A minibinder against the tRNA-binding protein YgjH

The target is YgjH, a bacterial tRNA-binding protein, and the chain used here may be just one domain of it. The site is a patch of strands and loops that mixes basic side chains with nonpolar surfaces and exposed backbone. Binding effects described here come from computed structures and outcomes, so experiments could tell a different story.

Target sequence: MTPDVQRTNEPLTGSRCQREDRRVGAAQTRNRNRKPWTATAMKTISWDEFEQVELRVGTIVDVSDFPEARKPAWKITADFGDEFGTRVSSAQITDLYTKEDLLGRQIVGVINFPPKQIGPVRSEFLVTGFYRPDGAVVLAVPEREVPNGAKLA

Starting minibinder, 71 residues: SVEDELREFFLGYFPEDEKERLKAFFNWLIKEIKEKGADSLSVEEQKKLLIEKTEKDDKIQDEEYYGFLKN

Backbone model:
């Protein structure tokens, strides 16, 4: 059993309301010593919520230096197909990827965040990936080639 | 010069191994604050603007970086 970490703003039952059933079984909500290895319950989402994130495949068509970035980053341009066009992003993926590694590669990007101004670059999508323990980012990519603009579903 | 004083102040804020790379960031910052009239401010006020702008850019880049797979 892992110890339960108390916090001053611990969520009670959240905003989740349900019709109350007064038949109380053992080990119900009063067991404060419940094993907490999943104590930070993962918030669930609906299918509609998942689909609201426009995760789409793009092909990197340009990679250039971004020396004006406060943190090391490439300036990348990706083609997300005829419907969504080419878009520019600042991507902090310099640890594992050279420009040559990236050019022509397909990636998965989020294209429906508001653009963000990062230095002189207007960043129009988020390149997706995973952090290694050392902080380097490994790209999320389609396992095989798919059409640009394909939605992750 | 004032720009040299600002550069030394700004780069002194960072670890030695980042200073060479951050010269380009500094050059962009100086251009940005000058375009907004910073030359009419005292040197101390310009230093404050550099710090504030850097912190804003850090937050924006951190949000893009950490908002990637985290909230």
């Amino acid at each position: 059993m892992t110890p339960d970490v108390q916090r001053t703003n611990e969520p009670l039952t959240g905003s989740r309301c349900q019709r109350e059933d007064r038949r109380v079984g053992a080990a119900q909500t009063r067991n404060r010593n419940r094993k907490p290895w999943t104590a930070t319950a993962m918030k669930t989402i609906s299918w509609d919520e998942f689909e609201q994130v426009e995760l789409r495949v793009g092909t990197i068509v340009d990679v250039s230096d971004f020396p004006e970035a406060r943190k090391p980053a490439w300036k990348i341009t990706a083609d997300f197909g005829d419907e969504f066009g080419t878009r520019v992003s600042s991507a902090q993926i310099t640890d594992l990827y050279t420009k040559e590694d990236l050019l022509g590669r397909q990636i998965v990007g989020v294209i429906n965040f508001p653009p963000k101004q990062i230095g002189p670059v207007r960043s129009e999508f988020l390149v997706t990936g995973f952090y290694r323990p050392d902080g380097a980012v490994v790209l999320a990519v389609p396992e095989r080639e798919v059409p640009n603009g394909a939605k992750l579903a | 010069s004032v720009e040299d004083e600002l550069r030394e102040f700004f780069l002194g804020y960072f670890p030695e191994d980042e200073k060479e790379r951050l010269k380009a960031f500094f050059n962009w910052l100086i251009k940005e604050i000058k375009e907004k009239g910073a030359d009419s401010l005292s040197v101390e006020e310009q230093k404050k603007l550099l710090i504030e702008k850097t912190e804003k850019d850090d937050k924006i880049q951190d949000e893009e970086y950490y908002g990637f797979l985290k909230n």

At the start, the binder's second helix lies along the target loop from Pro67 to Pro72 and reaches the target's Gly119 and Pro120. Its third helix sets acidic side chains against the target's Arg70, Lys71 and Lys116, and the loop that follows extends toward the target's Gln92, Leu126 and Tyr131. Every swap is made in the binder and judged against the best design so far.

The first round tries Gln61Glu, which comes out behind in the prediction. Gln61, in the third helix, hydrogen-bonds to the backbone of the target's Arg70 and Lys71 and rests against Lys71 and Ile118. Glutamate has nearly the same shape but cannot donate a hydrogen bond, which may be why the model finds no reliable placement for the variant.

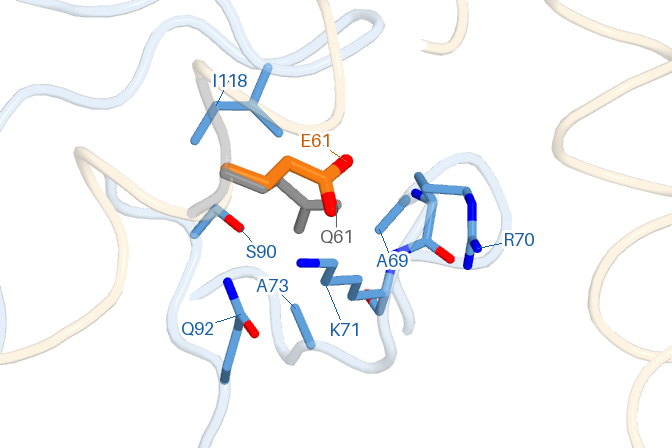
Gln61Glu laid onto the earlier pose near the target's Arg70, Lys71 and Ile118, with the old side chain gray, the new one orange and target residues blue. In every panel, a dashed line is a polar contact in that particular model; a bond that most other predictions lack is treated as absent in the text.

Glu64Ile, in the loop after the third helix, also falls behind in the prediction. Glu64 lies against the target's Ile118 and hydrogen-bonds to Ser123. An isoleucine might suit the nonpolar neighbor, but it has nothing to offer the serine, and the complex becomes uncertain.

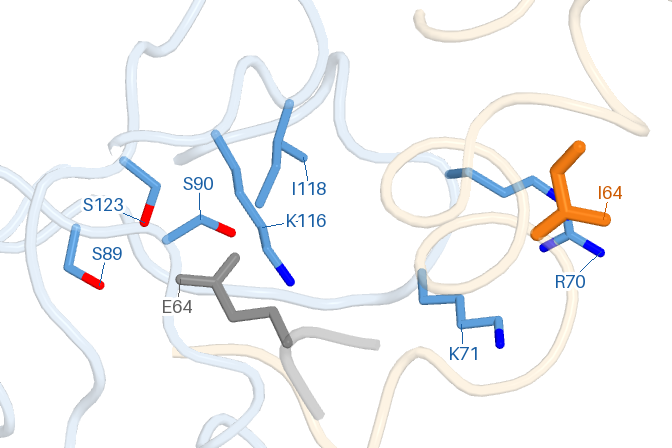
Glu64Ile laid onto the earlier pose, near the target's Lys116, Ile118 and Ser123.

With Arg21Lys, the prediction again puts the variant behind. From the second helix, Arg21 touches the target's Pro72 and hydrogen-bonds to the backbone of Ala69 and Arg70, despite the like charge on Arg70. Lysine keeps the charge but lacks the broad, flat guanidinium group. No dependable pose emerges, which suggests that positive charge alone is not enough.

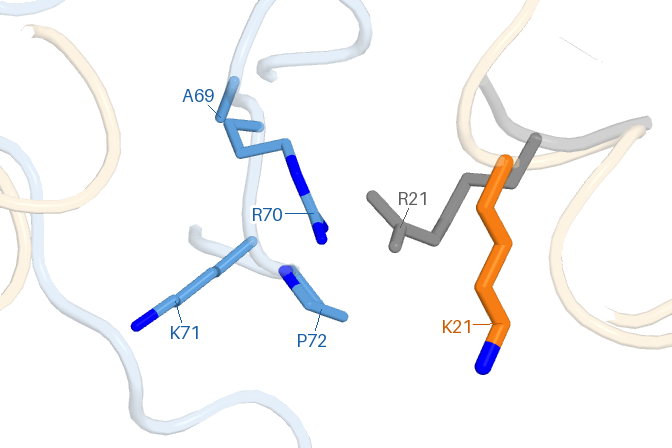
Arg21Lys laid onto the earlier pose, beside the target's Ala69, Arg70 and Pro72.

Round four combines Gln61Glu + Glu64Tyr, and the pair comes out about level in the prediction. In a shifted pose, Glu61 hydrogen-bonds to the target's Gln92 and the backbone of Arg70. Tyr64 keeps a hydrogen bond to the target's Ser123, adds one to the Phe125 backbone, and spreads over Lys116, Ile118 and Leu126. Since Gln61Glu alone lost ground, the tyrosine appears to compensate for it, but the pair is not kept.

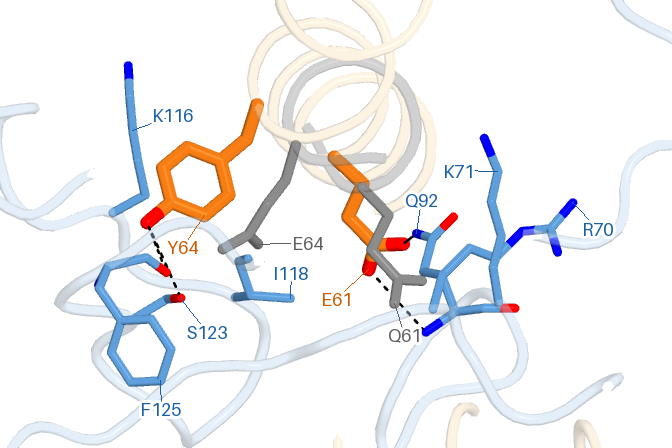
Gln61Glu + Glu64Tyr among the target's Arg70, Gln92, Ile118, Ser123 and Phe125.

Tyr65Lys leaves the prediction essentially unchanged. Tyr65, in the same binder loop, touches the target's Gln92, Tyr131 and Val137 and uses its own backbone to hydrogen-bond to Tyr131. Lysine loses Val137 but keeps the rest as the pose shifts. A backbone bond needs no particular side chain, and lysine's long stem can probably stand in for part of the ring. The starting design stays in place.

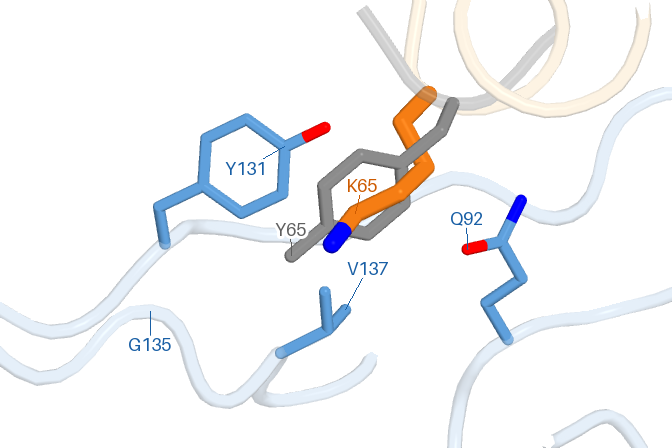
Tyr65Lys near the target's Gln92, Tyr131 and Val137.

Next is Ile60Leu, which comes out behind in the prediction. Ile60, in the third helix, leans on the target's Lys116. Leucine is the same size and only branches at a different carbon, yet the model can no longer place the binder with confidence. Shape may matter here, though that contact hardly explains the result.

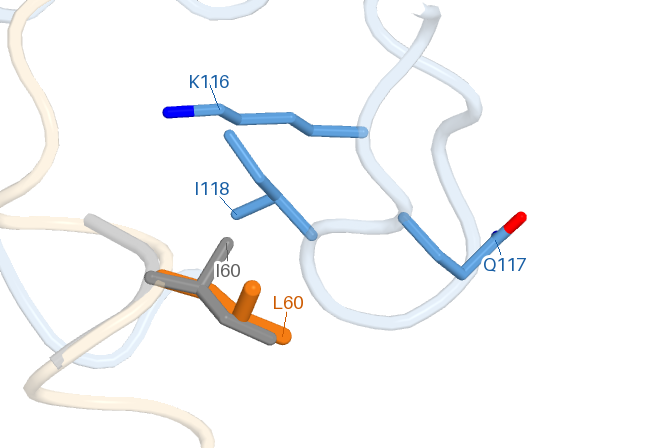
Ile60Leu laid onto the earlier pose, by the target's Lys116, Gln117 and Ile118.

Glu64Phe ends up behind in the prediction, also without a settled pose. Like isoleucine, phenylalanine cannot hydrogen-bond to the target's Ser123, whereas glutamate and tyrosine both do. A polar tip may therefore be useful here, although tyrosine has been seen only alongside a swap at position 61.

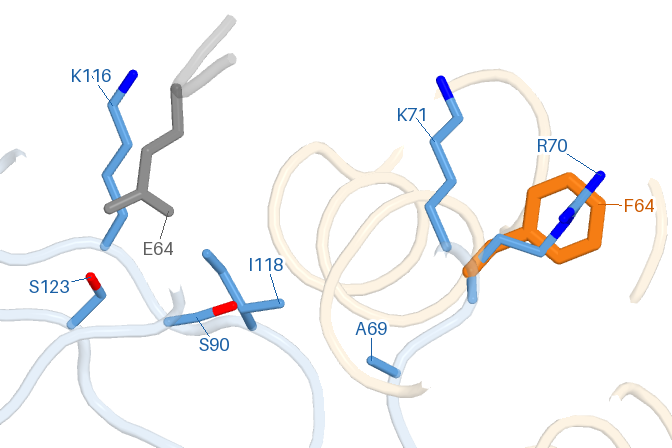
Glu64Phe laid onto the earlier pose, near the target's Lys116, Ile118 and Ser123.

Phe14Leu makes little difference to the prediction. Phe14, in the loop before the second helix, rests on the target's Arg70, while the smaller leucine makes no lasting contact with the target. The pose adjusts and the binder's Arg21 comes to lie against Arg70. The ring seems dispensable, but the swap brings no gain and is dropped.

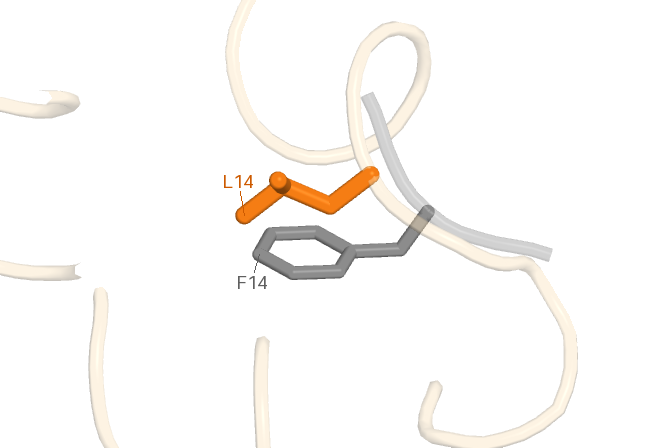
Phe14Leu with the old binder laid onto the new pose, and no target residue near enough to draw.

Round nine pairs Gln61Asp + Glu64Tyr and comes out behind in the prediction, with no trustworthy pose. It differs from the level pair of round four only in having aspartate for glutamate at position 61. The shorter side chain probably cannot reach the target's Arg70 backbone and Gln92 in the same way.

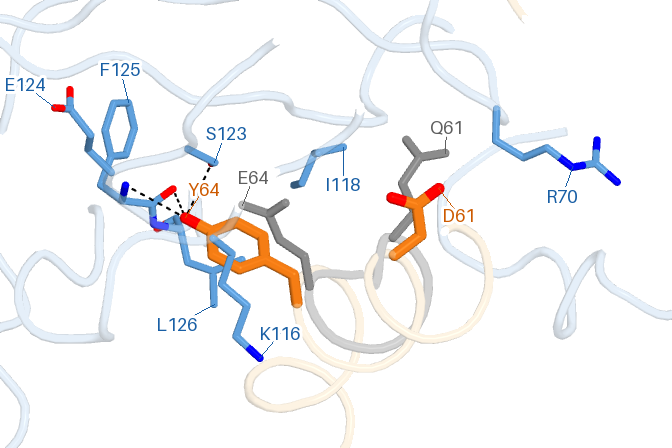
Gln61Asp + Glu64Tyr near the target's Arg70, Ile118, Ser123 and Phe125.

Arg21Asp reverses a charge, and the prediction places it behind. An acid beside the target's Arg70 looks attractive on paper, but aspartate is short and cannot donate the backbone hydrogen bonds that Arg21 makes in this pose. The binder's placement becomes uncertain. Taken with the lysine result, this suggests that arginine's reach and shape count for more than its charge.

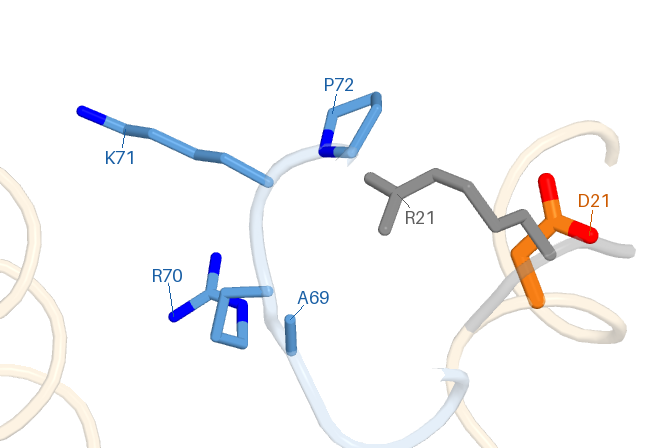
Arg21Asp beside the target's Ala69, Arg70, Lys71 and Pro72.

Trp28Phe, in the second helix, comes out far ahead in the prediction. Tryptophan touches the target's Glu68, Gly119 and Pro120, while phenylalanine keeps just the glycine and proline, whose exposed surfaces suit a flat ring. The pose shifts, and the binder's Glu18 gains a salt bridge to the target's Arg70. The binder's Phe14 leaves that arginine, and Arg21 lies against it but gives up its bonds to the target's Ala69 and Arg70 backbone. The smaller ring plausibly lets the whole helix seat better. This is now the best design so far.

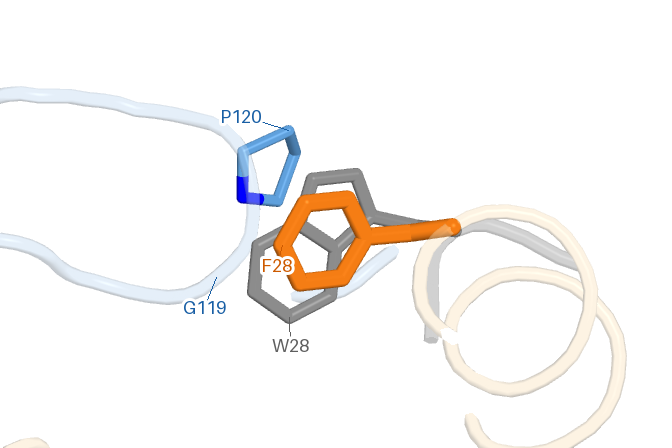
Trp28Phe at the target's Gly119 and Pro120, with the old binder laid onto the new pose.

On that design, Arg21Glu + Phe28Ile falls far behind in the prediction, and no convincing pose is found. The swaps remove both the arginine lying against the target's Arg70 and the ring on Gly119 and Pro120. Either loss could be responsible, and this round cannot separate them.

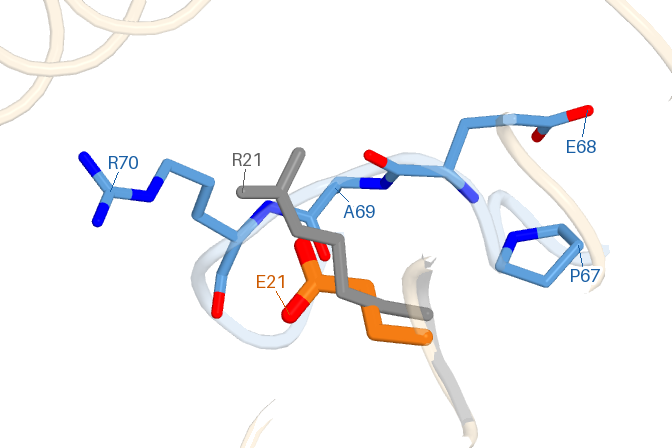
Arg21Glu laid onto the earlier pose, near the target's Glu68, Ala69 and Arg70.

Phe25Met + Asp57Tyr comes out ahead in the prediction. In the second helix, Met25 touches the target's Glu68 as Phe25 did. In the third, Asp57's hydrogen bond to the target's Gly119 backbone gives way to a tyrosine lying across Gln117, Ile118 and Gly119. As the pose moves, the binder's Ile60 reaches the target's Ile118 and Arg21 bonds to the Glu68 backbone, while the binder's Glu18 loses its salt bridge. Broader coverage of the loop around Ile118 is a reasonable explanation, but neither swap is tested alone. Both are carried forward.

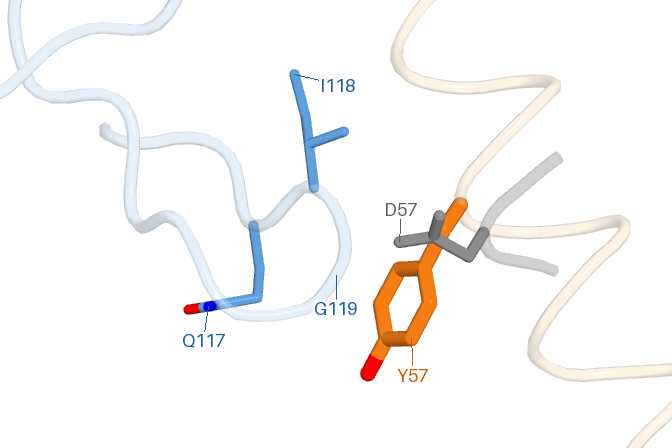
Asp57Tyr against the target's Gln117, Ile118 and Gly119.

Phe28Ala leaves the design far behind in the prediction. Alanine still touches the target's Pro120 but no longer Gly119. The binder's Tyr57 and Ile60 also come off the target's Ile118, and Asp62 loses its salt bridge to Lys71. Position 28 thus seems to need enough bulk to support the neighboring contacts, though less than tryptophan brings.

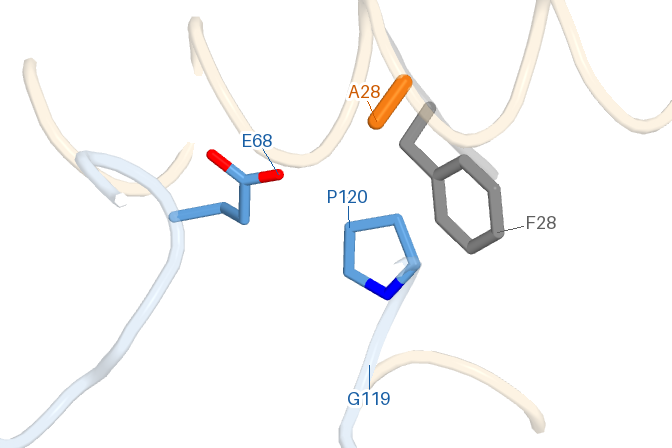
Phe28Ala near the target's Glu68, Gly119 and Pro120.

Leu69Lys, near the binder's C-terminus, moves ahead in the prediction and joins the best design so far. Leucine rests on the target's Tyr131, whereas lysine has no steady partner on the target. The new contacts belong to the binder's Tyr66, which settles against the target's Ala91 and Gln92 and hydrogen-bonds to the Gln92 backbone. A side chain that is comfortable in water may free the tail to present Tyr66 better.

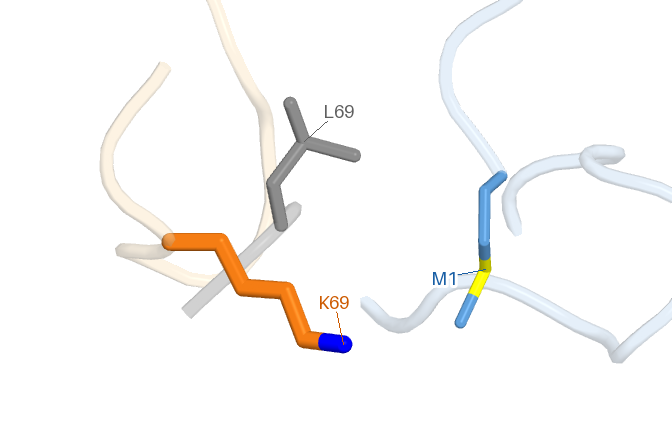
Leu69Lys with the old binder laid onto the new pose and the target's Met1 drawn.

Then comes Gly67Ser + Lys69Tyr, which the prediction puts behind. The binder's Gly67 only grazes the target's Gly129, and serine makes no persistent contact. The binder's Tyr69 returns to the target's Tyr131, while Tyr66 loses Ala91 and its bond to the Gln92 backbone. This fits the idea that positions 69 and 66 favor competing arrangements of the tail, but losing a flexible glycine could also be the cause.

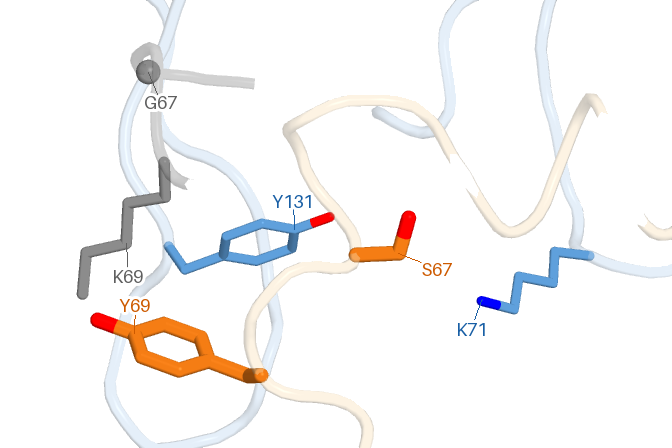
Gly67Ser + Lys69Tyr near the target's Lys71 and Tyr131, with the old binder laid onto the new pose.

Asp58Glu, in the third helix, comes out far behind in the prediction. Both acids lie against the target's Arg70 and form a salt bridge with it, so the local contacts do not explain the loss. Elsewhere, the binder's Glu18 leaves the target's Arg70 and Arg21 leaves Glu68, although the binder's Glu64 gains a salt bridge to Lys116. The extra methylene may upset the spacing that lets both helices engage this loop.

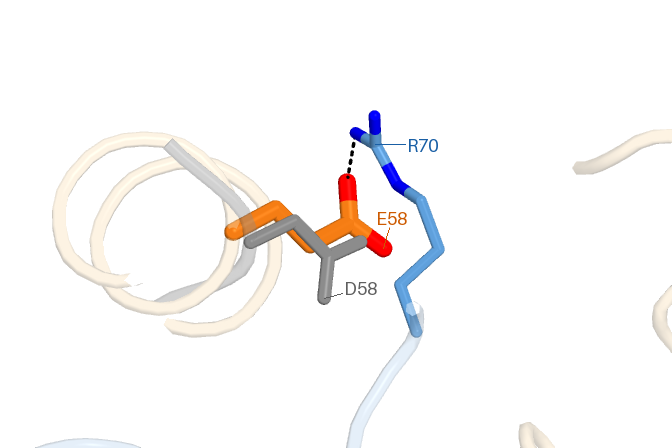
Asp58Glu beside the target's Arg70.

For Gln61Lys, the prediction is again far behind, with no stable placement of the binder. The neutral amide that bonds to the backbone of the target's Arg70 and Lys71 becomes a longer, positively charged side chain beside those basic residues. Repulsion and poor fit are both plausible causes.

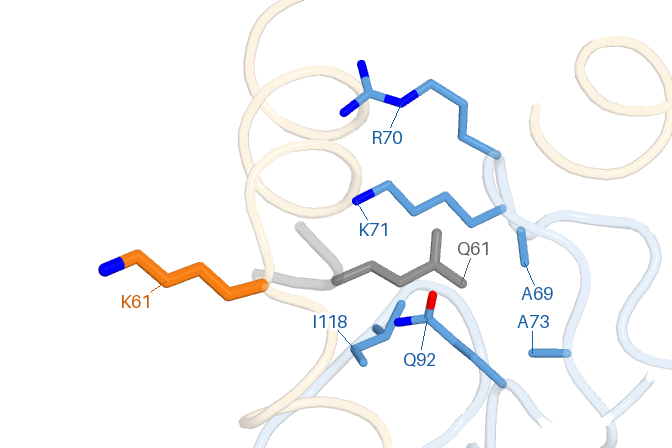
Gln61Lys laid onto the earlier pose, near the target's Arg70, Lys71, Gln92 and Ile118.

Glu18Lys comes out behind in the prediction. Glu18, in the loop before the second helix, touches the target's Arg70, and lysine holds no steady contact, as might be expected when like charges meet. The binder's Asp17 reaches that arginine instead, but the pose shifts and the binder's Tyr66 loses the target's Ala91 and Gln92.

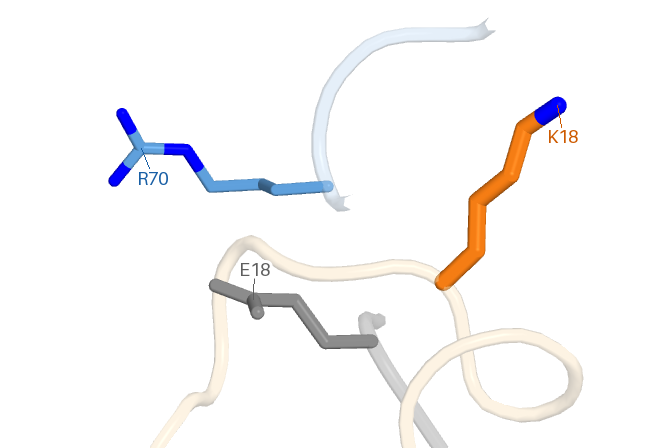
Glu18Lys near the target's Arg70.

The best design overall carries Phe25Met + Trp28Phe + Asp57Tyr + Leu69Lys. It comes out far ahead of the start in the prediction, and its interface is modelled with confidence.

Final sequence: SVEDELREFFLGYFPEDEKERLKAMFNFLIKEIKEKGADSLSVEEQKKLLIEKTEKYDKIQDEEYYGFKKN

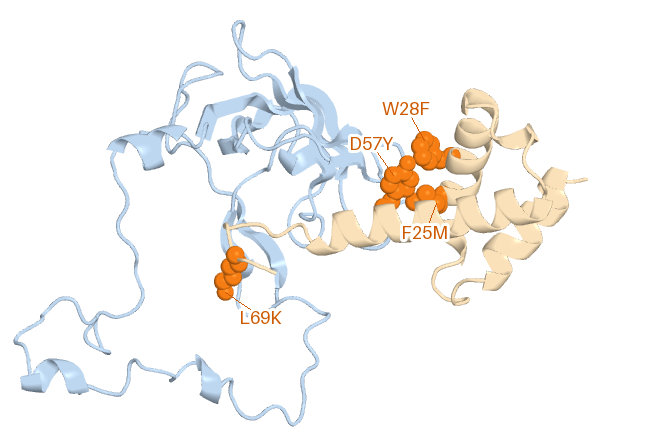
The final complex, with the target pale blue, the binder pale orange and the side chains that differ from the start as orange spheres.

The predictions favor a binder that engages both the target loop around Arg70 and the one around Ile118. For the first, they favor acids at binder positions 18, 58 and 62, specifically aspartate at 58, with Arg21 reaching the target's Glu68 backbone. Between the loops, the binder's Gln61 supplies a neutral amide for the backbone of Arg70 and Lys71. For the second loop, they favor a medium-sized ring at 28 on the target's Gly119 and Pro120, isoleucine at 60, and tyrosine at 57, a choice tested only together with Met25. In the tail, lysine at 69 is favored, apparently because it lets the binder's Tyr66 reach the target's Ala91 and Gln92, while positions 14 and 65 tolerate the swaps tried.

The predictions argue against lysine at binder positions 18, 21 and 61, an acid in place of Arg21 or Gln61, a purely nonpolar residue at 64, and a side chain at 28 as small as alanine or as large as tryptophan. Even conservative swaps at 58 and 60 lose ground, so the modelled site asks for the right length and shape as well as the right charge.